# A minibinder against a PEP-CTERM sorting domain-containing protein

The surface this binder covers is a spread of beta strands bordered by loops. The strands mix small, hydrophobic and polar side chains, while the loops contribute several aromatic rings. This surface belongs to the PEP-CTERM sorting domain-containing protein of Roseiconus lacunae.

Target sequence: MFVIGSSSKAKAELVRYDFTGTVTNAFDNNFADPNVLLYDTVVAVDDNITGYFFLNTSATPYATIDGDVAGSGAGYAQAVPQGFRFQINGSTLTNEGAYNAGIVNDYVPVLGALPFESLAISDGEQDTWVSQQGTQINVDGNLEDGYMSLQFNDNDATAFSSTDLPSTIDLADFEIASGTVRGTRPTGTGGAPFSYSLDFTVETLSVTAIPEPGSLAVLSGLGVIVSTRRRRR

The starting minibinder has 77 residues in three helices: DDYDGIFFFLRIIFQALTNSLKHKDSDLDQLSKRVEAAMKLIKKLIKSVTDPEDKKRLENAYDSFRFLLRKVKKRMK

Co-folded model of the target and the binder:
């Protein structure tokens, strides 16, 4: 018997988005150049950056605001190992632990400002009022106190209909799409900069293949059962 | 109350408005109004907050938006 669309709704679904971009600002404490030294690479304005992030569109929000402050918002923890990644000049930056996806829907400030909406993907902590404790980011296999993010702004508030994580993200819906990295390393032997920041513009964003069903079936079926029962301690 | 959702909301707004300032074609009048509205919201929250740590975080958030407003106003001229 064929059962399409009438069976169970889609389960937790990981969607992968890939982006490309261009560095628009690069700055560190050595100020000698308009560039940033990562461990063994140099990043400068106009360099290309690529990367990706996963969204678990079935995630439950850990934080919601519903109309009490000039709009609505929701935050979602994303527990995908290495699921948020930037790649630039041979260097790789990834999340350490869970990263966040945040939606601001219909921000309608008082006094004649037009509403807007925003989606943010982020890992790490950088500011005193944002969080109590910094989560680190991973740069070329090294943990840094730092912050990596993507931000998508829609200045006419038409990109979202709710604070649910979107099933699609279309770059054409956003007037501004950008990313930021900020990092801090211990004062260094080895020539690493003390602190740095990178900004970039996102130029392309595309949906890529959803994780194969066989992997999910093995995880929830035979693979999980075998692992938990007969393995192995 | 639980202010973690409010701080998450304010963080997303702050980042969005900061990024708008970096874009050369942004409507600076609208941007300044959005920053001012966030500052007014934070002032109201400071008046009602009871947890001293949340109050300190709100005051720091206000200062961040105030500096952003100064940058916006500088570009408007």
């Amino acid at each position: 018997m064929f059962v399409i669309g009438s069976s169970s709704k889609a389960k937790a679904e990981l969607v992968r988005y890939d982006f490309t971009g261009t560095v628009t600002n690069a700055f560190d404490n050595n100020f000698a150049d308009p560039n940033v030294l990562l461990y063994d690479t140099v990043v400068a304005v106009d360099d290309n950056i690529t990367g990706y992030f996963f969204l678990n569109t079935s995630a439950t929000p850990y934080a919601t605001i519903d109309g009490d402050v000039a709009g609505s918002g929701a935050g979602y923890a994303q527990a995908v190992p290495q699921g948020f990644r930037f790649q630039i000049n041979g260097s790789t930056l990834t999340n350490e632990g869970a990263y966040n996806a945040g939606i601001v829907n219909d921000y309608v400030p008082v006094l004649g400002a037009l509403p807007f909406e925003s989606l943010a993907i982020s890992d790490g902590e950088q500011d005193t009022w944002v969080s109590q404790q910094g989560t680190q980011i991973n740069v070329d296999g090294n943990l840094e106190d730092g912050y990596m993010s993507l931000q998508f702004n829609d200045n006419d508030a038409t990109a979202f209909s709710s604070t649910d994580l979107p099933s699609t993200i279309d770059l054409a819906d956003f007037e501004i799409a950008s990313g930021t990295v900020r990092g801090t390393r211990p004062t260094g032997t080895g020539g690493a900069p003390f602190s740095y920041s990178l900004d970039f513009t996102v130029e392309t964003l595309s949906v890529t293949a959803i994780p194969e069903p066989g992997s999910l079936a093995v995880l929830s079926g035979l693979g999980v059962i075998v692992s938990t029962r007969r393995r192995r301690r | 109350d639980d202010y973690d959702g409010i701080f998450f909301f304010l963080r997303i707004i702050f980042q969005a408005l900061t990024n708008s300032l970096k874009h050369k074609d942004s409507d600076l009048d609208q941007l300044s109004k959005r920053v001012e509205a966030a500052m007014k919201l934070i002032k109201k929250l400071i008046k009602s907050v009871t947890d001293p740590e949340d109050k300190k975080r709100l005051e720091n958030a206000y200062d961040s938006f105030r500096f952003l407003l100064r940058k916006v106003k500088k570009r408007m001229k």

Helix 1 lies across the target's strands, helix 2 meets the loop from target Tyr107 to Phe116, and helix 3 rests against target Trp129. All structures here come from models, and all binding effects are predicted from them rather than measured. Each design is built on, and compared with, the best one so far, which we call the baseline.

## Design 1: p.His23Phe/p.Arg34Glu

Frankly, the p.His23Phe/p.Arg34Glu mutant looks like a large step backward in predicted binding. On helix 2, binder Arg34 hydrogen-bonds to the backbone of target Leu114, Pro115 and Asn155 and lies against Phe116. Glutamate cannot donate such bonds and touches only target Pro109. In the binder's loop, Phe23 keeps the histidine's contact with target Ile176 and adds Ser178 and Thr201. The lost arginine network is the likelier cause, although the replacements are not separated. Neither is kept.

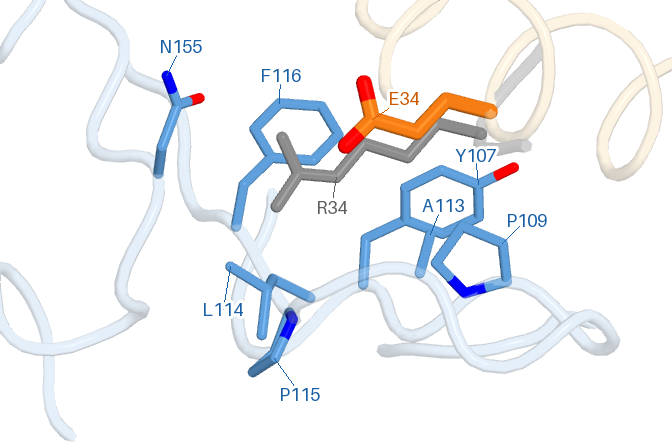
The p.Arg34Glu site, with the old side chain gray, the new one orange, and target residues including Pro109, Leu114, Pro115 and Asn155 blue. The close-ups each come from a single predicted structure, whose polar contacts are dashed; the discussion ignores those that don't recur across predictions.

## Design 2: p.Ile13Val/p.Gln15Glu

For the p.Ile13Val/p.Gln15Glu variant, we'd expect binding on par with the baseline's. On helix 1, the shorter Val13 retains target Val104 and Tyr107 but no longer reaches Phe116. Binder Glu15 forms hydrogen bonds to target Gln126 and Tyr147, where glutamine only skims the surface. A small loss and a small gain may cancel, or both may be unimportant. The baseline stands.

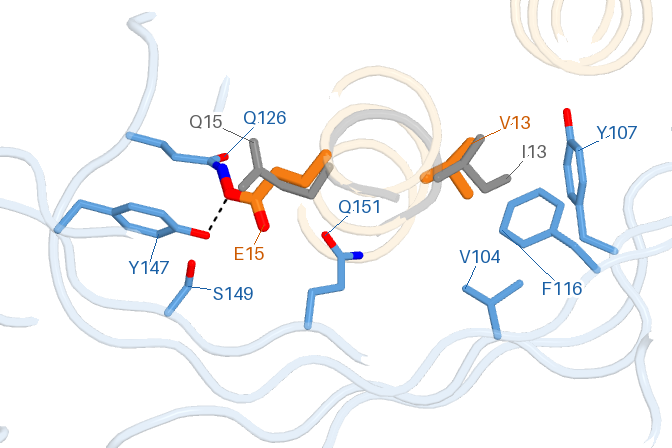
The p.Ile13Val/p.Gln15Glu sites with target Val104, Tyr107, Phe116, Gln126 and Tyr147.

## Design 3: p.Ile6Val/p.Gln15Glu

The binder is altered by p.Ile6Val/p.Gln15Glu, and its predicted grip stays about as it was. Val6 on helix 1 meets target Ile65 just as isoleucine does. This time binder Glu15 merely grazes target Tyr147, Ser149 and Gln151, so its hydrogen bonds in the previous design appear unreliable. Neither replacement is carried forward.

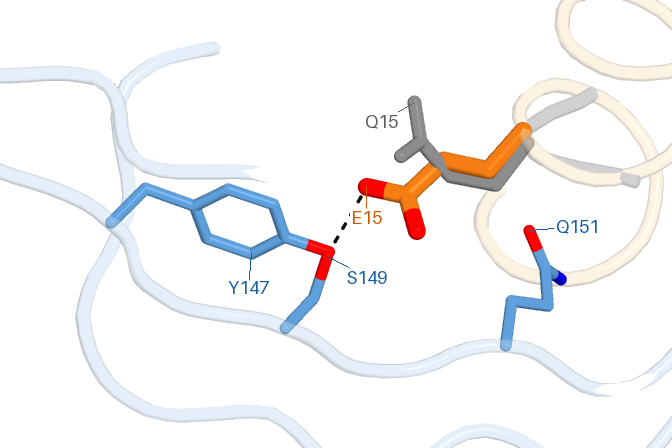
The p.Gln15Glu site with target Tyr147, Ser149 and Gln151.

## Design 4: p.Ala37Ser/p.Arg57Tyr

The model's output for p.Ala37Ser/p.Arg57Tyr is improved binding to the target. Ser37 on helix 2 keeps alanine's contact with target Pro109 and adds hydrogen bonds to the backbone of Val110 and Leu111. On helix 3, Tyr57 gives up arginine's bonds to the backbone of target Trp129 and Val130 and lies against those residues instead.

A small hydroxyl suits exposed loop backbone, and an aromatic ring suits a hydrophobic patch, so either could explain the gain. Both replacements enter the baseline.

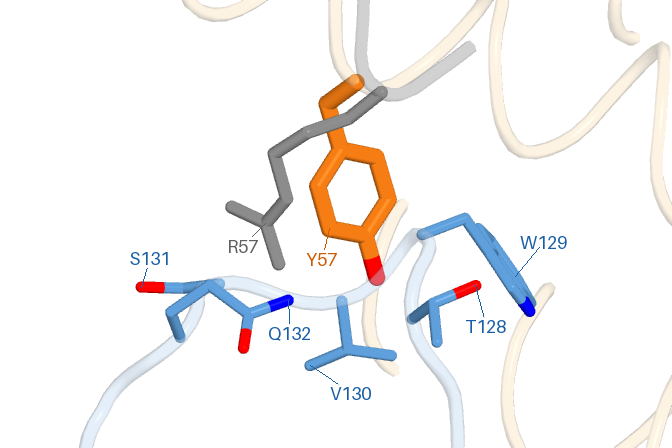
The p.Arg57Tyr site with target Thr128 through Gln132, including Trp129 and Val130.

## Design 5: p.Phe8Lys/p.Ile13Phe

Note that p.Phe8Lys/p.Ile13Phe greatly weakens predicted affinity. In the baseline, Phe8 on helix 1 covers target Ala63, Ala74, Gly75 and Gly102, while binder Ile13 fits against target Val104 and Tyr107. The variant cannot be placed reliably, so its contacts are unknown. Lysine may bury a charge on a nonpolar patch, and the bulkier Phe13 may crowd its neighbours. Both are dropped.

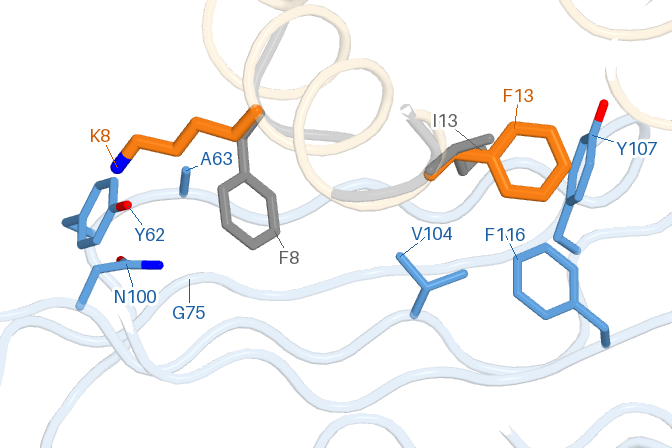
The p.Phe8Lys/p.Ile13Phe variant laid onto the earlier design's pose, with target Ala63, Gly75, Val104 and Tyr107.

## Design 6: p.Glu36Asn

After p.Glu36Asn, the binder is predicted to hold the target more loosely than the baseline does. This helix 2 position touches target Leu111 with either side chain, so the contacts do not explain the result. Asparagine generally favors helices less than glutamate does, which may contribute. Glu36 stays.

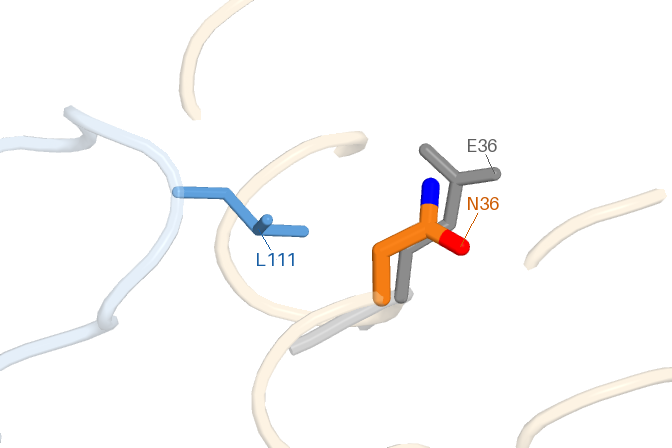
The p.Glu36Asn site with target Leu111.

## Design 7: p.Phe8Met

The p.Phe8Met mutant looks like an improvement in predicted binding. Like phenylalanine, Met8 on helix 1 covers target Ala63, Ala74 and Gly75. It leaves target Gly102 but reaches Tyr62, Thr64 and Gly73. Alanine and glycine make a shallow floor on a sheet, and a flexible hydrophobic chain plausibly follows that floor better than a rigid ring. Because the replacement is made alone, it earns the credit, and it joins the baseline.

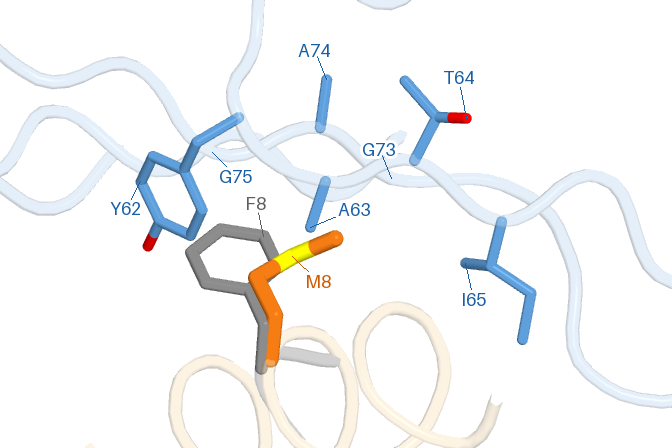
The p.Phe8Met site with target Tyr62 through Ile65 and Gly73 through Gly75.

## Design 8: p.Ile12Val/p.Lys22Arg

For p.Ile12Val/p.Lys22Arg, we'd expect binding much like the baseline's. Both helix 1 replacements are conservative. Val12 retains target Gly102 and Val104 while losing Ile103. Binder Arg22 reproduces lysine's salt bridge to target Asp199 and hydrogen bond to Thr180, and it remains near the like charge of target Arg182. The chemistry changes little, and neither is adopted.

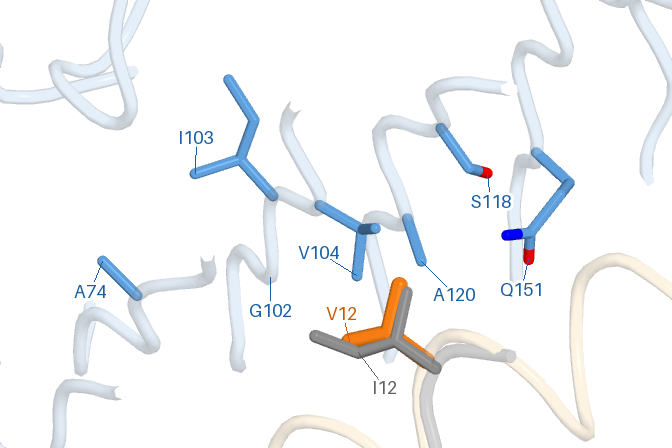
The p.Ile12Val site with target Gly102, Ile103 and Val104.

## Design 9: p.Gly5Met/p.Lys40Val

Altering the binder by p.Gly5Met/p.Lys40Val loosens its predicted grip. Gly5 on helix 1 hardly reaches the target, whereas methionine settles against target Ala63 and Thr64. On helix 2, Val40 keeps lysine's contact with target Val110 but loses Leu111. Valine's modest helix preference could matter, but the contacts alone do not identify the cause. The baseline is retained.

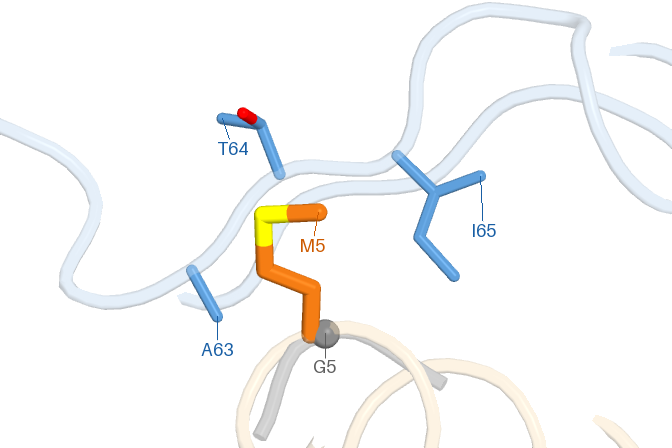
The p.Gly5Met site with target Ala63, Thr64 and Ile65.

## Design 10: p.Gly5Arg/p.Lys40Tyr

For p.Gly5Arg/p.Lys40Tyr, the model returns essentially unaltered binding. Binder Arg5 touches target Ile65 and forms a salt bridge with Asp68, while binder Ile6 loses its own contact with that isoleucine. Binder Tyr40 loses target Leu111 just as valine does, so that loss alone is a weak explanation for the previous result. A new salt bridge evidently does not guarantee a gain. Neither replacement is kept.

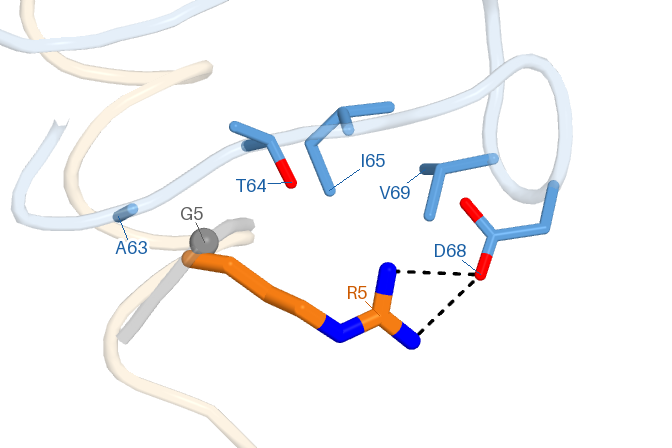
The p.Gly5Arg site with target Ile65, Asp68 and Val69.

## Design 11: p.Ile12Leu/p.Ala38Thr

Note that p.Ile12Leu/p.Ala38Thr improves predicted affinity. Leu12 on helix 1 stays against target Gly102 and Val104 and loses Ile103. On helix 2, Ala38 hydrogen-bonds to target Tyr107 through its backbone, whereas Thr38 does so through its side chain. Binder Phe9 also gains contact with target Gly73.

Leucine has the same partners as valine in design 8, which makes the threonine hydroxyl an attractive explanation. Leucine's shape could still matter, and no design separates the pair. Both enter the baseline.

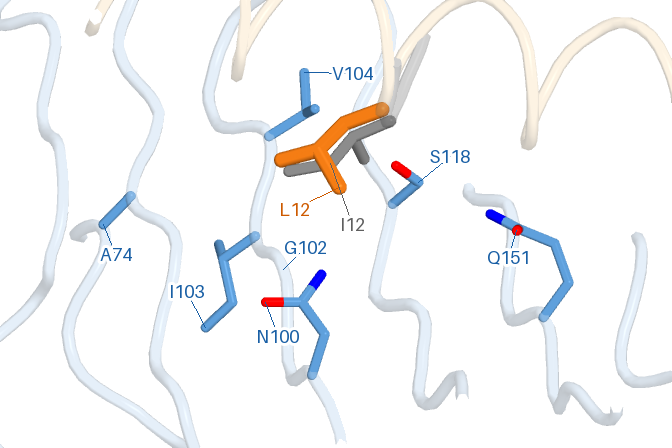
The p.Ile12Leu site with target Gly102, Ile103 and Val104.

## Design 12: p.Gln15Glu

After p.Gln15Glu alone, the binder is expected to hold on about as tightly as the baseline does. Here binder Gln15 hydrogen-bonds to target Tyr147, and glutamate exchanges that bond for contact with target Gln126. Together with designs 2 and 3, this suggests that the polar patch accepts an amide or an acid. Gln15 remains.

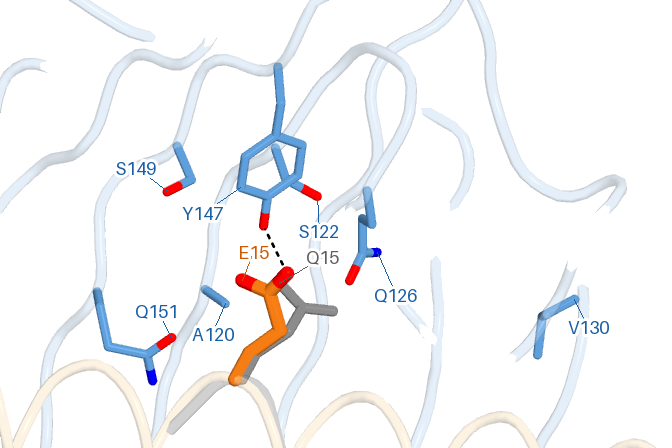
The p.Gln15Glu site with target Gln126, Tyr147 and Gln151.

## Design 13: p.Lys56Glu/p.Asn60Met

Honestly, the p.Lys56Glu/p.Asn60Met mutant looks like a wash in the predictions. On helix 3, position 56 makes no lasting contact with either charge. Binder Met60 leans on target Trp129, which asparagine only brushes. Other binder residues already surround that ring, so further cover may add little. The baseline is unchanged.

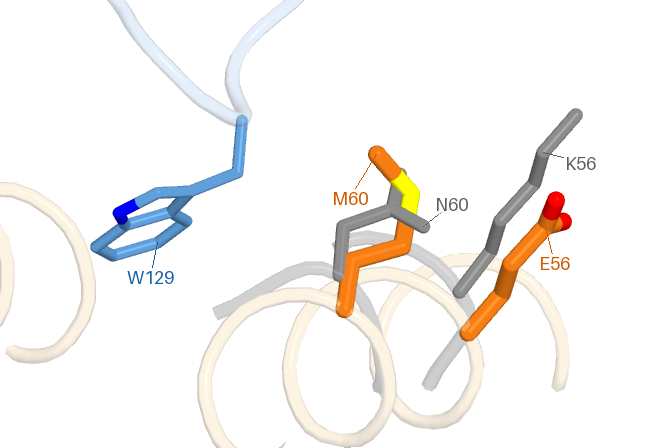
The p.Lys56Glu/p.Asn60Met sites with target Trp129.

## Design 14: p.His23Tyr/p.Thr38Phe

For p.His23Tyr/p.Thr38Phe, we'd expect far weaker binding than the baseline's. Tyr23 in the binder's loop keeps target Ile176, adds Ser178 and Thr201, and bonds to the Ala177 backbone. Binder Phe38 loses the hydrogen bond to target Tyr107 and makes only glancing contacts, while binder Phe9 also parts from that tyrosine.

Disruption around target Tyr107 is a plausible cause. However, both designs with a larger ring at binder position 23 fare badly, so that position may share the blame. Neither replacement is kept.

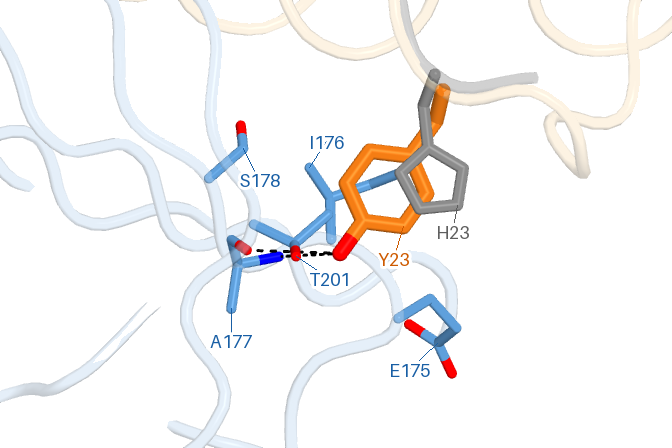
The p.His23Tyr site with target Ile176, Ala177, Ser178 and Thr201.

## Design 15: p.Met8Gly/p.Ala16Leu

The binder is altered by p.Met8Gly/p.Ala16Leu, and its modelled grip loosens greatly. Gly8 leaves methionine's patch around target Ala63 and Ala74 uncovered and may destabilize helix 1. Binder Leu16 keeps target Phe116 and adds Ser118 and Gln151, but its backbone hydrogen bond moves from target Asn153 to Gln151. Binder Leu17 and Asn19 also lose contacts, suggesting that the extra bulk shifts the helix. Either replacement could be responsible, and both are dropped.

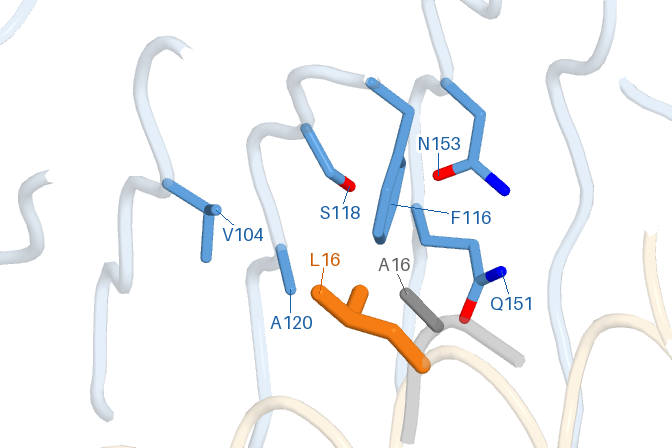
The p.Ala16Leu site with target Phe116, Ser118, Gln151 and Asn153.

## Design 16: p.Arg11Gly

The model's output for p.Arg11Gly is roughly unaltered binding. Arg11 on helix 1 lies against target Trp129 and Val130, which glycine scarcely reaches. The arginine apparently contributes little overall, a reminder that a visible contact need not be an important one. The baseline keeps Arg11.

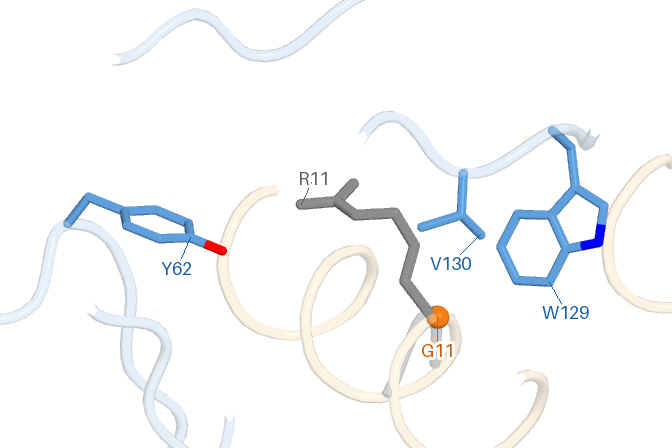
The p.Arg11Gly site with target Tyr62, Trp129 and Val130.

## Design 17: p.Leu12Lys/p.Ile13Val

Note that p.Leu12Lys/p.Ile13Val sharply weakens predicted affinity. In the baseline, these helix 1 residues cover target Gly102, Val104 and Tyr107. The model finds no dependable placement for the variant. Since Val13 is tolerated in design 2, suspicion falls on Lys12, which would bring a charge onto a hydrophobic surface. Neither is adopted.

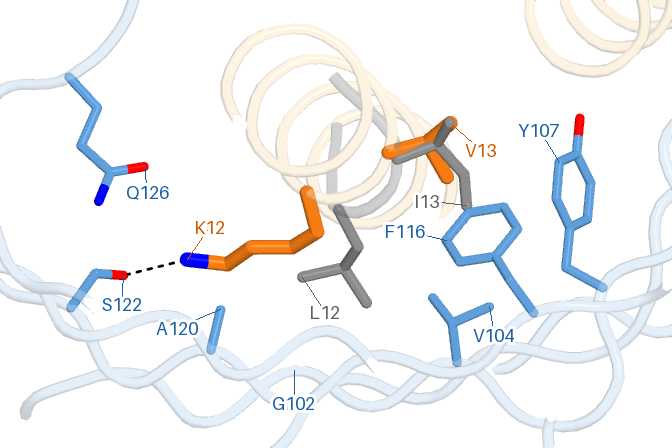
The p.Leu12Lys/p.Ile13Val variant laid onto the earlier design's pose, with target Gly102, Val104 and Tyr107.

## The resulting binder

The best design overall is design 11, which carries p.Phe8Met/p.Ile12Leu/p.Ala37Ser/p.Ala38Thr/p.Arg57Tyr. Its predicted binding is far better than the starting binder's, and its interface is modelled with confidence.

Final sequence: DDYDGIFMFLRLIFQALTNSLKHKDSDLDQLSKRVESTMKLIKKLIKSVTDPEDKKYLENAYDSFRFLLRKVKKRMK

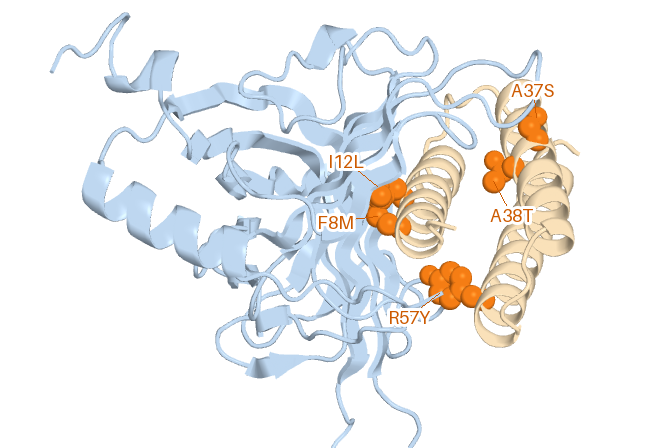
The whole final complex, with the target pale blue, the binder pale orange, and side chains that differ from the start as orange spheres.

## What this target wants from a binder

The predictions favor a hydrophobic face on helix 1, laid across the target's strands. Methionine is preferred to phenylalanine at binder position 8, with aliphatic residues at 12 and 13. Binder Phe9 also makes broad contact, though it is never varied. Designs with lysine at 8 or 12, or with glycine at 8 and leucine at 16, fare much worse. These are all paired replacements, but they argue against burying charge, removing cover or crowding this face.

On helix 2, the predictions favor hydrogen-bond donors facing the target's loop: arginine at 34 for its backbone, and threonine at 38 for target Tyr107. Serine at binder position 37 accompanies a gain, although its hydrogen bonds do not persist in the final model. The results discourage asparagine at 36 and, less directly, glutamate at 34, larger rings at 23 or 38, and Met5 combined with Val40.

Around target Trp129, the favored design places binder Phe14, Tyr57, Ala61 and Phe65, with a hydrogen bond from Ser64. Binder positions 11, 15, 56 and 60 tolerate the replacements tried without predicted gain. The priority the predictions suggest is a close nonpolar fit on the strands, supported by hydrogen bonds to the neighbouring loop.